# Designing an antibody against a halobacterial output domain

The binder covers a mostly helical surface, edged by loops, on the halobacterial output domain-containing protein from Haladaptatus. The patch mixes hydrophobic, polar and acidic side chains.

Target sequence: MTSGDQFEPSTKTVNSLAIVEAVANREGVPALQLQPPLYEAVDPDALDTLLTTERSVSQSPITIQFEYAGYRIIVDSDDEFRIE

Starting antibody Fv: VH: EVQLLESGPGLVKPSQTLSLTCTVSGGSVSNSDYLWSWIRQHPGKGLEWIGYIYSDGDTNYNPSLKSRVAMSVDTSKNQFSLTLSSVTAADTAVYYCARFHLIKEYFDIWGQGTLVTVSS VL: DIQMTQSPSSLSASVGDRVTIACRASQSIGSNLNWYQQKPGKAPKLLIYAASKLQSGVPSRFSGSGSGTDFTLTISSVRPEDFATYFCQQSYSSRSTFGQGTKVDIK

The two are predicted to dock like this:
């Protein structure tokens, strides 16, 4: 056995899809079955635009926090988010 | 530019299985941003959603059709497919394949549609 | 299941008229309501999503409003190219349903 290449997933872009998929995974359901939908909590386009602006503007101190599907979502200005 | 094109027989006999394939070009059926869907329209009537299939192959079907419907994805051919068993004249319709945006929850790209006639 | 009911089933309008089409959901769907335009022999085309957001490339004479169970599509000044059937659609549940359609004929 001589092949040892292992690929770890790279840091995913934080966006509306990543957040929905992570919450759906915690709930053990497909994303479309997750209730309530993300757009009940935040505007997904506005969120994605804000996060894109954050990546374009270095050293922004903005933290984004909102409630979604019974979880608290916390997005710092890096490539990660937390679900509490 | 992503495009969707339906293919399959335009004529099916009663009690047989209707089979359609949607070929995706300019994009990938594996893109997890999207679900893939079949929707049909009887002549001169409204739209009836048949189902969604996720990029990983999970499905969600219209309950009124669930016992007769199967959908699948073929990532090697960049296609997704529909089968509808035990067809009758009531299944005569234009069948559309469509792309569904998972987060925004709308159908943003449709195929041109293909008429399937169920007739003896 | 969530049923979508449109009214009227059909209407006629002259060029320049204001046209209003109603869609009612059988239960609250928040703002998860989309509007599609379908011309004869063509696939539907998305006009409005999330009840009121205009899809890119759609003329500004189209607008949507409403939330909960009652929704409206408005064409502020109808043009000849607006002859079509209009459908509302929800996907608030995990299953999509469409309204039965409203045919708009231009006089």
């Amino acid at each position: 056995m001589t092949s040892g290449d292992q690929f770890e997933p790279s840091t995913k872009t934080v966006n509306s899809l990543a957040i929905v998929e992570a919450v759906a995974n915690r709930e053990g359901v497909p994303a479309l079955q997750l209730q309530p939908p993300l757009y009940e909590a935040v505007d997904p386009d506005a969120l994605d635009t804000l996060l894109t602006t954050e990546r374009s503007v270095s050293q922004s101190p903005i933290t984004i926090q909102f409630e979604y599907a019974g979880y608290r979502i916390i997005v710092d200005s890096d490539d990660e988010f937390r679900i509490e | 530019e992503v495009q969707l094109l339906e293919s399959g027989p335009g004529l099916v006999k009663p009690s047989q299985t209707l089979s359609l394939t949607c070929t995706v070009s300019g994009g990938s059926v594996s893109n997890s941003d999207y679900l893939w869907s079949w929707i049909r329209q009887h002549p001169g009537k409204g739209l009836e959603w048949i189902g969604y299939i996720y990029s990983d192959g999970d499905t969600n079907y219209n309950p009124s059709l669930k016992s007769r419907v199967a959908m699948s994805v073929d990532t090697s051919k960049n296609q997704f497919s529909l089968t509808l068993s035990s067809v009758t004249a009531a299944d005569t319709a234009v069948y559309y394949c469509a792309r569904f945006h998972l987060i925004k929850e709308y159908f943003d790209i449709w195929g041109q549609g293909t008429l399937v006639t169920v007739s003896s | 299941d969530i049923q979508m009911t449109q009214s009227p089933s059909s209407l006629s309008a002259s060029v320049g008229d204001r046209v209003t089409i109603a869609c009612r959901a059988s239960q609250s769907i928040g703002s998860n309501l989309n509007w599609y335009q379908q011309k004869p022999g063509k696939a539907p085309k998305l006009l409005i999503y999330a009840a009121s957001k205009l899809q890119s490339g759609v003329p500004s004479r189209f607008s949507g409003s409403g939330s909960g169970t009652d929704f409206t599509l408005t064409i502020s000044s109808v043009r000849p190219e607006d002859f079509a059937t209009y459908f509302c659609q929800q996907s608030y549940s995990s299953r999509s349903t469409f309204g039965q359609g409203t045919k708009v004929d231009i006089k």

All structures and outcomes here are computed, and none has been measured. Binder residues are marked HC (heavy chain) or LC (light chain), and unmarked residues are the target's. Numbering is sequential along each chain. Each trial mutates the parent, the best design so far.

## Trial 1: LC I29D

Problem: What does an aspartate in CDR-L1 do?

Solution: Predicted affinity falls. LC Ile29 only grazes target Glu40, and the mutant has no reliable pose. Charge repulsion or disturbed loop packing may be responsible.

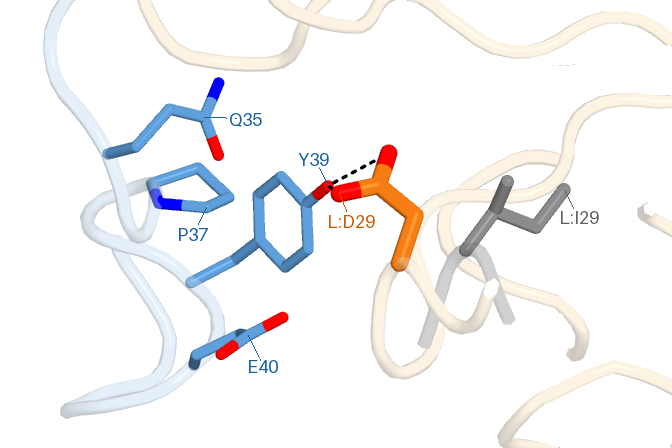
LC I29D near target Tyr39 and Glu40, with the old side chain gray, the new one orange and target residues blue. The close-ups each come from a single predicted structure, whose polar contacts are dashed; the text follows the consensus of the predictions, so the two can differ.

## Trial 2: HC S32Y, D33G, E105Y; LC G30Y

Problem: How do three tyrosines and a glycine fare?

Solution: The modelled interface deteriorates. HC Glu105 in CDR-H3 originally rests against target Leu32 and Tyr39, while the other positions are peripheral. No dependable pose emerges, and the cause cannot be isolated.

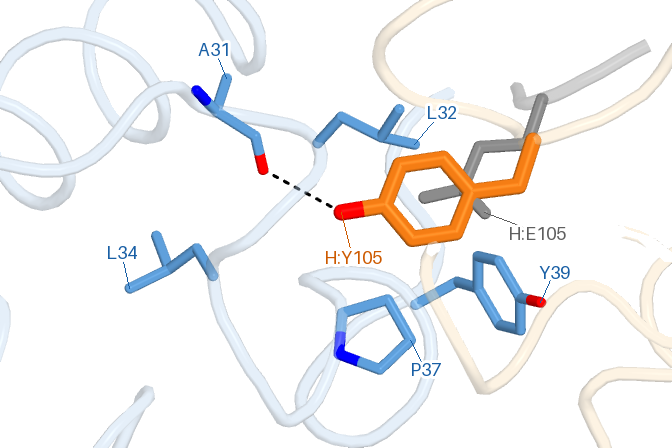
HC E105Y with target Leu32 and Tyr39.

## Trial 3: HC Y54L

Problem: Can leucine replace this CDR-H2 tyrosine?

Solution: The swap is computed to be unfavorable. HC Tyr54 lies against target Pro30, but the mutant cannot be placed confidently, leaving the reason unclear.

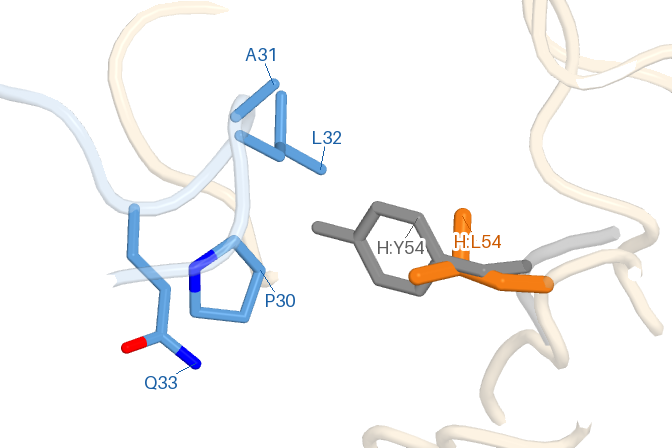
HC Y54L, overlaid on the parent's pose, with target Pro30 and Leu32.

## Trial 4: HC D33S

Problem: What follows from removing a charge in CDR-H1?

Solution: Predicted affinity rises, and this becomes the parent. Both side chains merely brush target Leu17, but LC Asn32 gains packing against Pro37. Shedding a charge near this acidic target may help, though the local contacts offer no explanation.

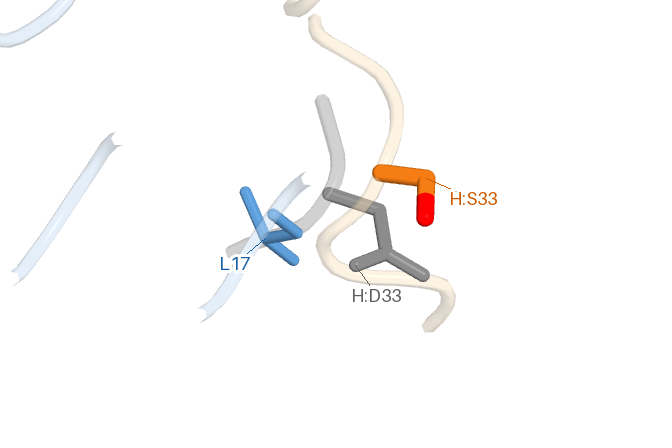
HC D33S beside target Leu17.

## Trial 5: HC S33G, Y54T; LC A50T, K53R

Problem: What happens when CDR-H1, CDR-H2 and CDR-L2 change together?

Solution: Predicted affinity falls sharply. Of these positions, only LC Ala50 packs closely in the parent, against target Tyr39. Threonine might crowd that ring, but the pose is uncertain and the mutations are confounded.

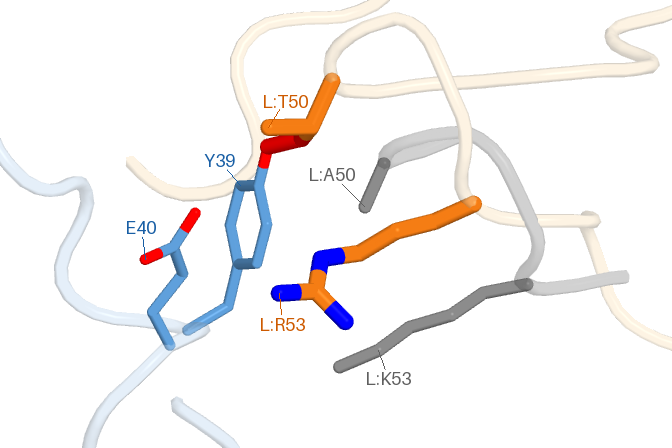
LC A50T and K53R with target Tyr39 and Glu40.

## Trial 6: LC N32Q

Problem: What does lengthening a CDR-L1 amide by one carbon do?

Solution: The modelled interface improves greatly, and the mutation is kept. LC Asn32 hydrogen bonds to target Tyr39, whereas glutamine bonds to Gln35, retaining the Pro37 contact. HC Leu35 gains packing against target Leu32, and HC Glu105 against Tyr39. The longer reach seems to let both chains settle better.

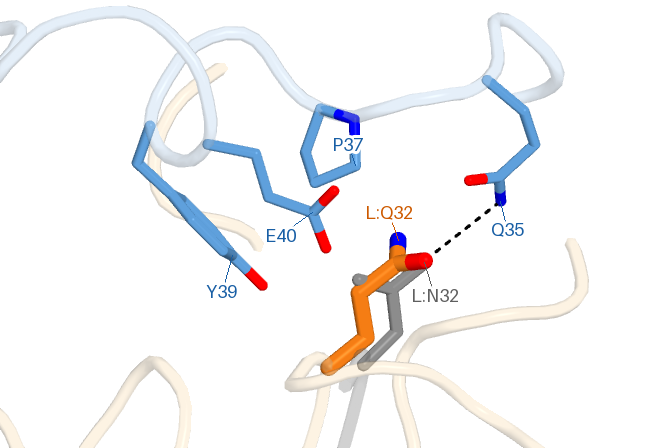
LC N32Q among target Gln35, Pro37 and Tyr39.

## Trial 7: HC S32I, Y52F, Y54V; LC S94K

Problem: How do three more hydrophobic residues and a CDR-L3 lysine perform?

Solution: The set is computed to be unfavorable. HC Ile32 gains packing against target Leu17, and LC Lys94 keeps the serine's contact with Leu32. However, HC positions 52, 54 and 100 all lose touch with target Leu32, which may outweigh the gain.

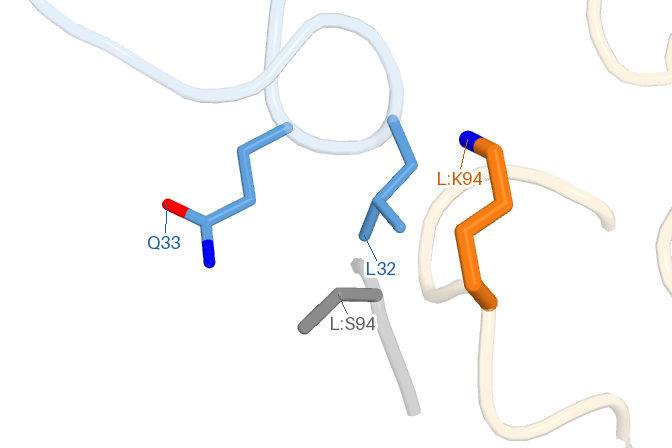
LC S94K with target Leu32 and Gln33.

## Trial 8: HC L35K, Y52D; LC S31D, Y92R

Problem: What do four new charges do?

Solution: The modelled interface deteriorates severely, and the pose changes. HC Lys35 trades packing against target Leu32 for a salt bridge with Glu84, and neither aspartate holds a contact. LC Arg92 loses the backbone hydrogen bond to Gln35 and sits near the like-charged Arg26. Charges around a hydrophobic leucine plausibly disfavor the original site.

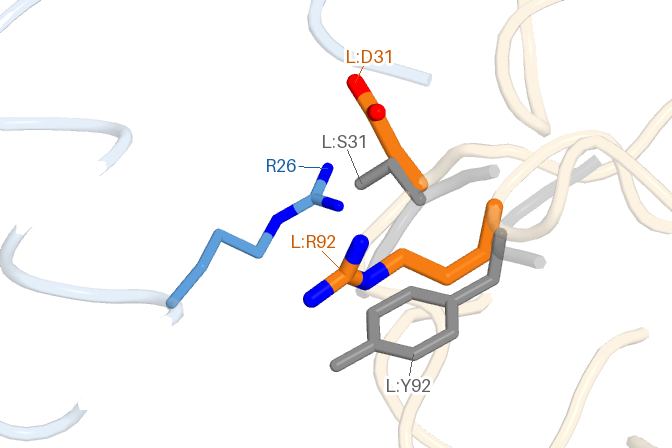
LC Y92R and S31D, with the designs superimposed and target Arg26 drawn.

## Trial 9: HC L35F; LC S31L, Y49A, Y92N

Problem: What comes of adding one aromatic ring and removing two?

Solution: Predicted affinity falls. HC Phe35 still meets target Leu32, LC Leu31 now lies against Glu40, and LC position 49 stays out of contact. LC Asn92 keeps the backbone bond to Gln35 without the tyrosine's packing, and HC Leu102 leaves target Leu32. Either loss could contribute.

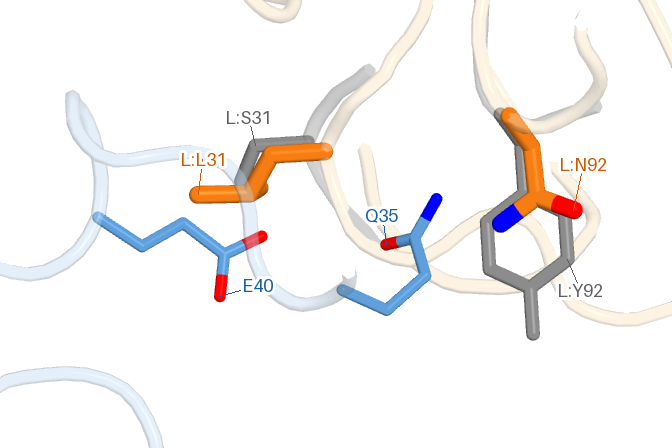
LC Y92N and S31L with target Gln35 and Glu40.

## Trial 10: HC Y52R, K104Y; LC A50L, Y92H

Problem: How does the parent respond to changes across four loops?

Solution: They are computed to be strongly unfavorable, with no trustworthy pose. The original residues respectively engage target Leu32, Asp45, Tyr39 and Gln35. Tyrosine cannot reproduce the salt bridge from HC Lys104 to Asp45, but that is only one possible cause.

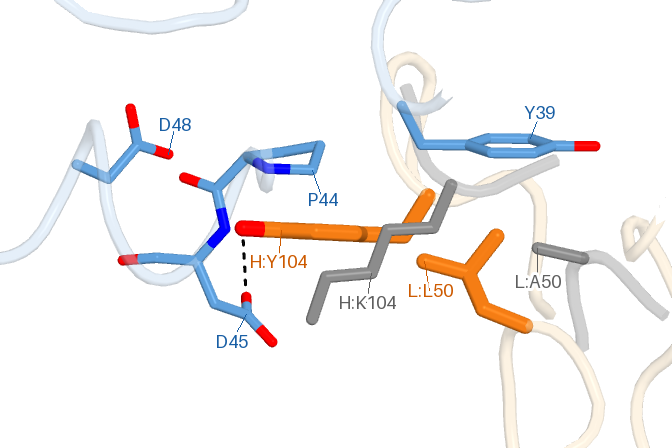
HC K104Y and LC A50L with target Tyr39 and Asp45.

## Trial 11: LC Y49H

Problem: What does histidine do at this framework position?

Solution: Predicted affinity is essentially unchanged, so the parent stays. Neither ring contacts the target consistently. HC Phe100 loses its packing against target Leu32 at no evident cost.

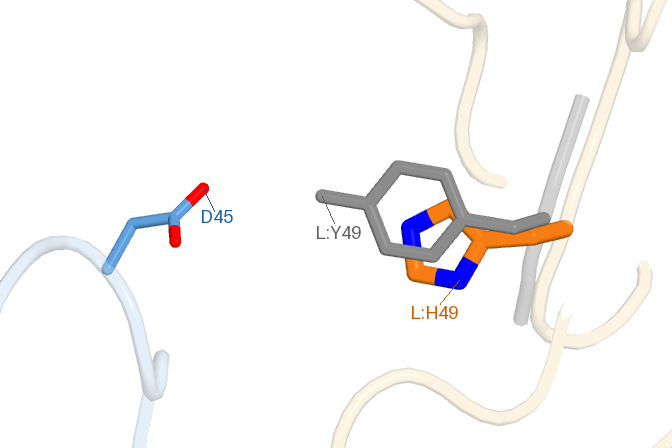
LC Y49H with target Asp45.

## Trial 12: LC A50L

Problem: What does this CDR-L2 leucine do alone?

Solution: Predicted affinity falls steeply. Both alanine and leucine pack against target Tyr39, so no lost contact accounts for it. The space may suit only a small side chain, and this mutation could explain much of trial 10.

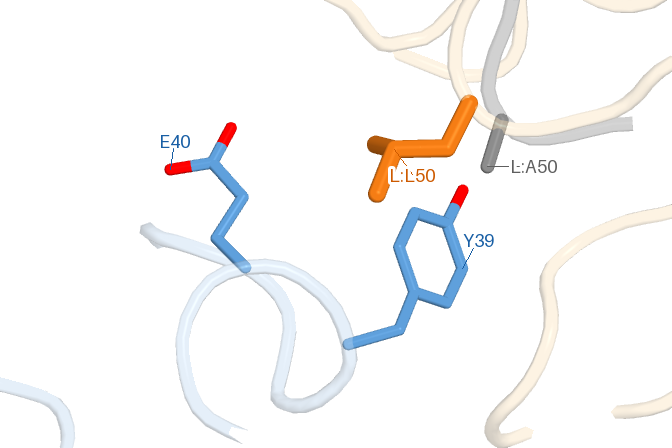
LC A50L beside target Tyr39 and Glu40.

## Trial 13: LC S94D

Problem: How does aspartate compare with serine in CDR-L3?

Solution: The modelled interface holds level, and serine is retained. Aspartate keeps the target Leu32 contact and adds packing and a hydrogen bond with Gln33. The cost of stripping water from its charge may cancel the benefit.

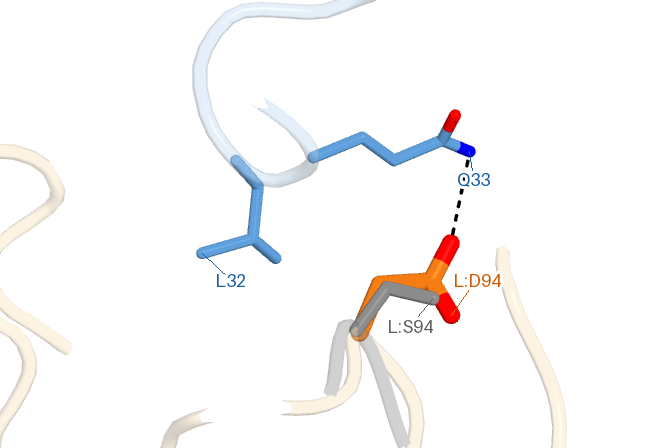
LC S94D with target Leu32 and Gln33.

## Trial 14: HC Y54T, I103V; LC A50S, S94K

Problem: What is the joint effect of these mutations in four loops?

Solution: It is computed to be highly unfavorable. In the parent, HC Ile103 nestles among target Ser16, Leu17, Val20, Leu38 and Pro44, and LC Ala50 meets Tyr39. With no credible mutant pose, no single substitution can be blamed.

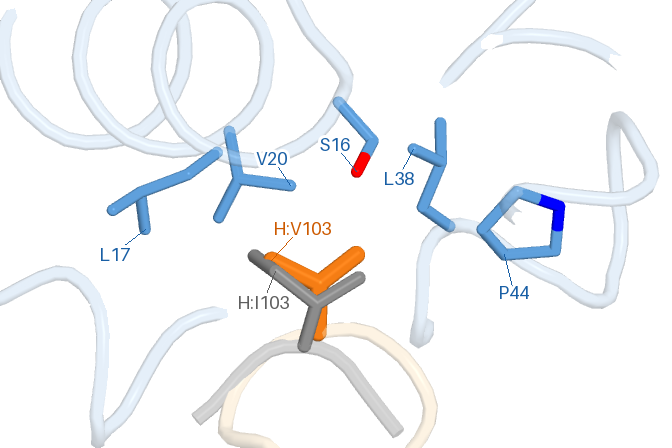
HC I103V among target Ser16, Leu17, Val20, Leu38 and Pro44.

## Trial 15: HC L35V, L102I, I103V; LC S96W

Problem: How do three aliphatic swaps and a CDR-L3 tryptophan fare?

Solution: The modelled interface improves, and all four are carried forward. LC Trp96 reaches target Leu32, which the serine does not, while HC Val35 stays against it. HC Ile102 keeps that contact too and exchanges Ala31 for Leu17. HC Val103 retains the isoleucine's partners, so valine can fit here despite trial 14. HC Lys104 adds packing against Asp45, and LC Ser31 hydrogen bonds to Glu40. Fuller burial of target Leu32 may help, but the credit belongs to the set.

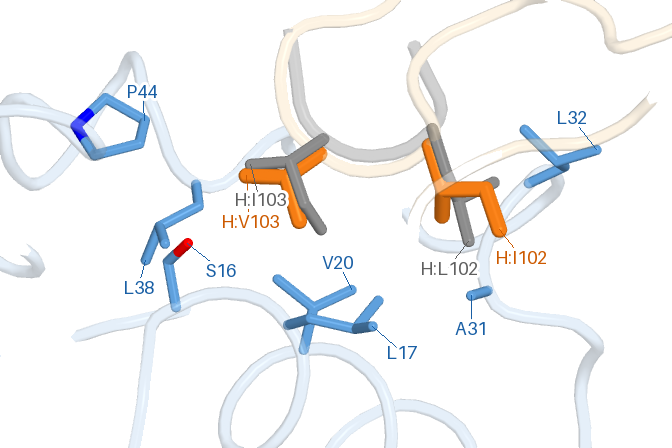
HC I103V and L102I with target Leu17, Val20, Leu32 and Pro44.

## Trial 16: HC I102G

Problem: What happens without this CDR-H3 side chain?

Solution: Predicted affinity falls. HC Ile102 spans target Leu17 and Leu32, whereas glycine only skims the latter. Lost hydrophobic packing is the likely reason, perhaps along with a more flexible loop.

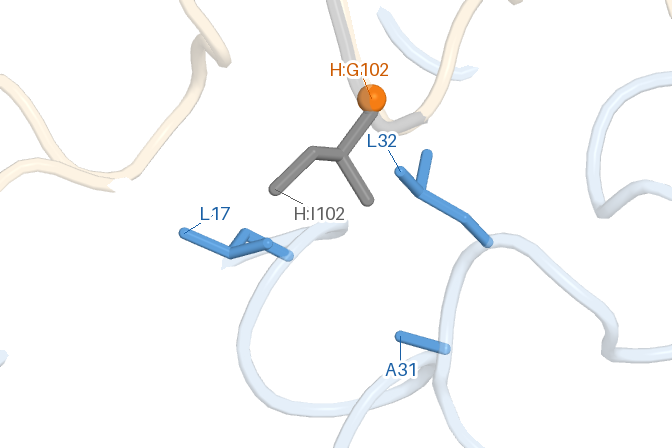
HC I102G with target Leu17, Ala31 and Leu32.

## Trial 17: HC Y54D

Problem: Can aspartate stand in for this CDR-H2 ring?

Solution: The change is computed to be neutral, and the parent stays. HC Tyr54 now only brushes target Pro30 and Leu32, and aspartate makes no lasting contact. The ring appears dispensable in this parent, which leaves trial 3 unexplained.

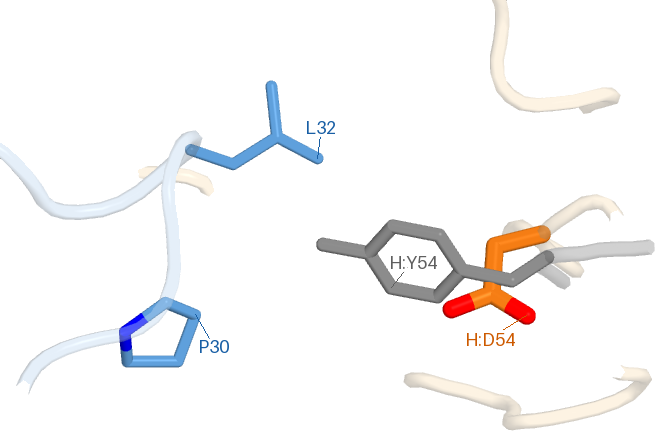
HC Y54D near target Pro30 and Leu32.

## The best design

The trial 15 design is best overall, with a confidently modelled interface and far higher predicted affinity than the start. It carries HC D33S, L35V, L102I and I103V, plus LC N32Q and S96W.

Final sequence: VH: EVQLLESGPGLVKPSQTLSLTCTVSGGSVSNSSYVWSWIRQHPGKGLEWIGYIYSDGDTNYNPSLKSRVAMSVDTSKNQFSLTLSSVTAADTAVYYCARFHIVKEYFDIWGQGTLVTVSS VL: DIQMTQSPSSLSASVGDRVTIACRASQSIGSQLNWYQQKPGKAPKLLIYAASKLQSGVPSRFSGSGSGTDFTLTISSVRPEDFATYFCQQSYSSRWTFGQGTKVDIK

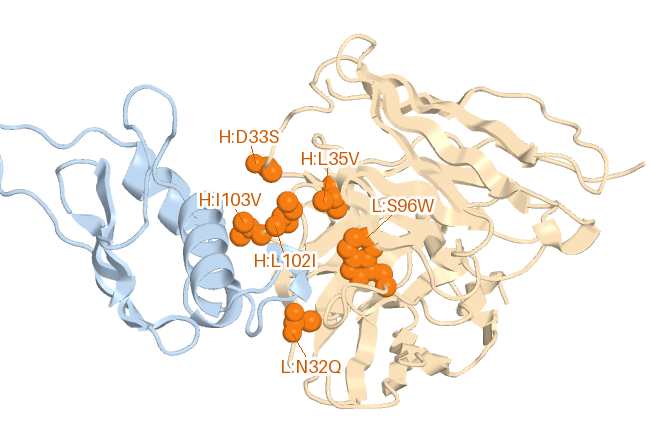
The final complex, with the target pale blue, the binder pale orange and mutated side chains as orange spheres.

## What the target wants

The predictions favor enclosing target Leu32 in aliphatic and aromatic side chains: HC Val35, Tyr52, Phe100 and Ile102, and LC Trp96. A branched hydrophobic residue at HC 103 suits the patch around target Leu17, Val20, Leu38 and Pro44, while HC Lys104 complements Asp45.

They also favor glutamine at LC 32 to reach target Gln35, tyrosine at LC 92 alongside it, and a small alanine at LC 50 against Tyr39. Serine at HC 33 is preferred to aspartate.

The models disfavor leucine at LC 50 or HC 54, glycine at HC 102 and aspartate at LC 29. Charges at HC 35 and 52 look risky too, though they appear only in combinations.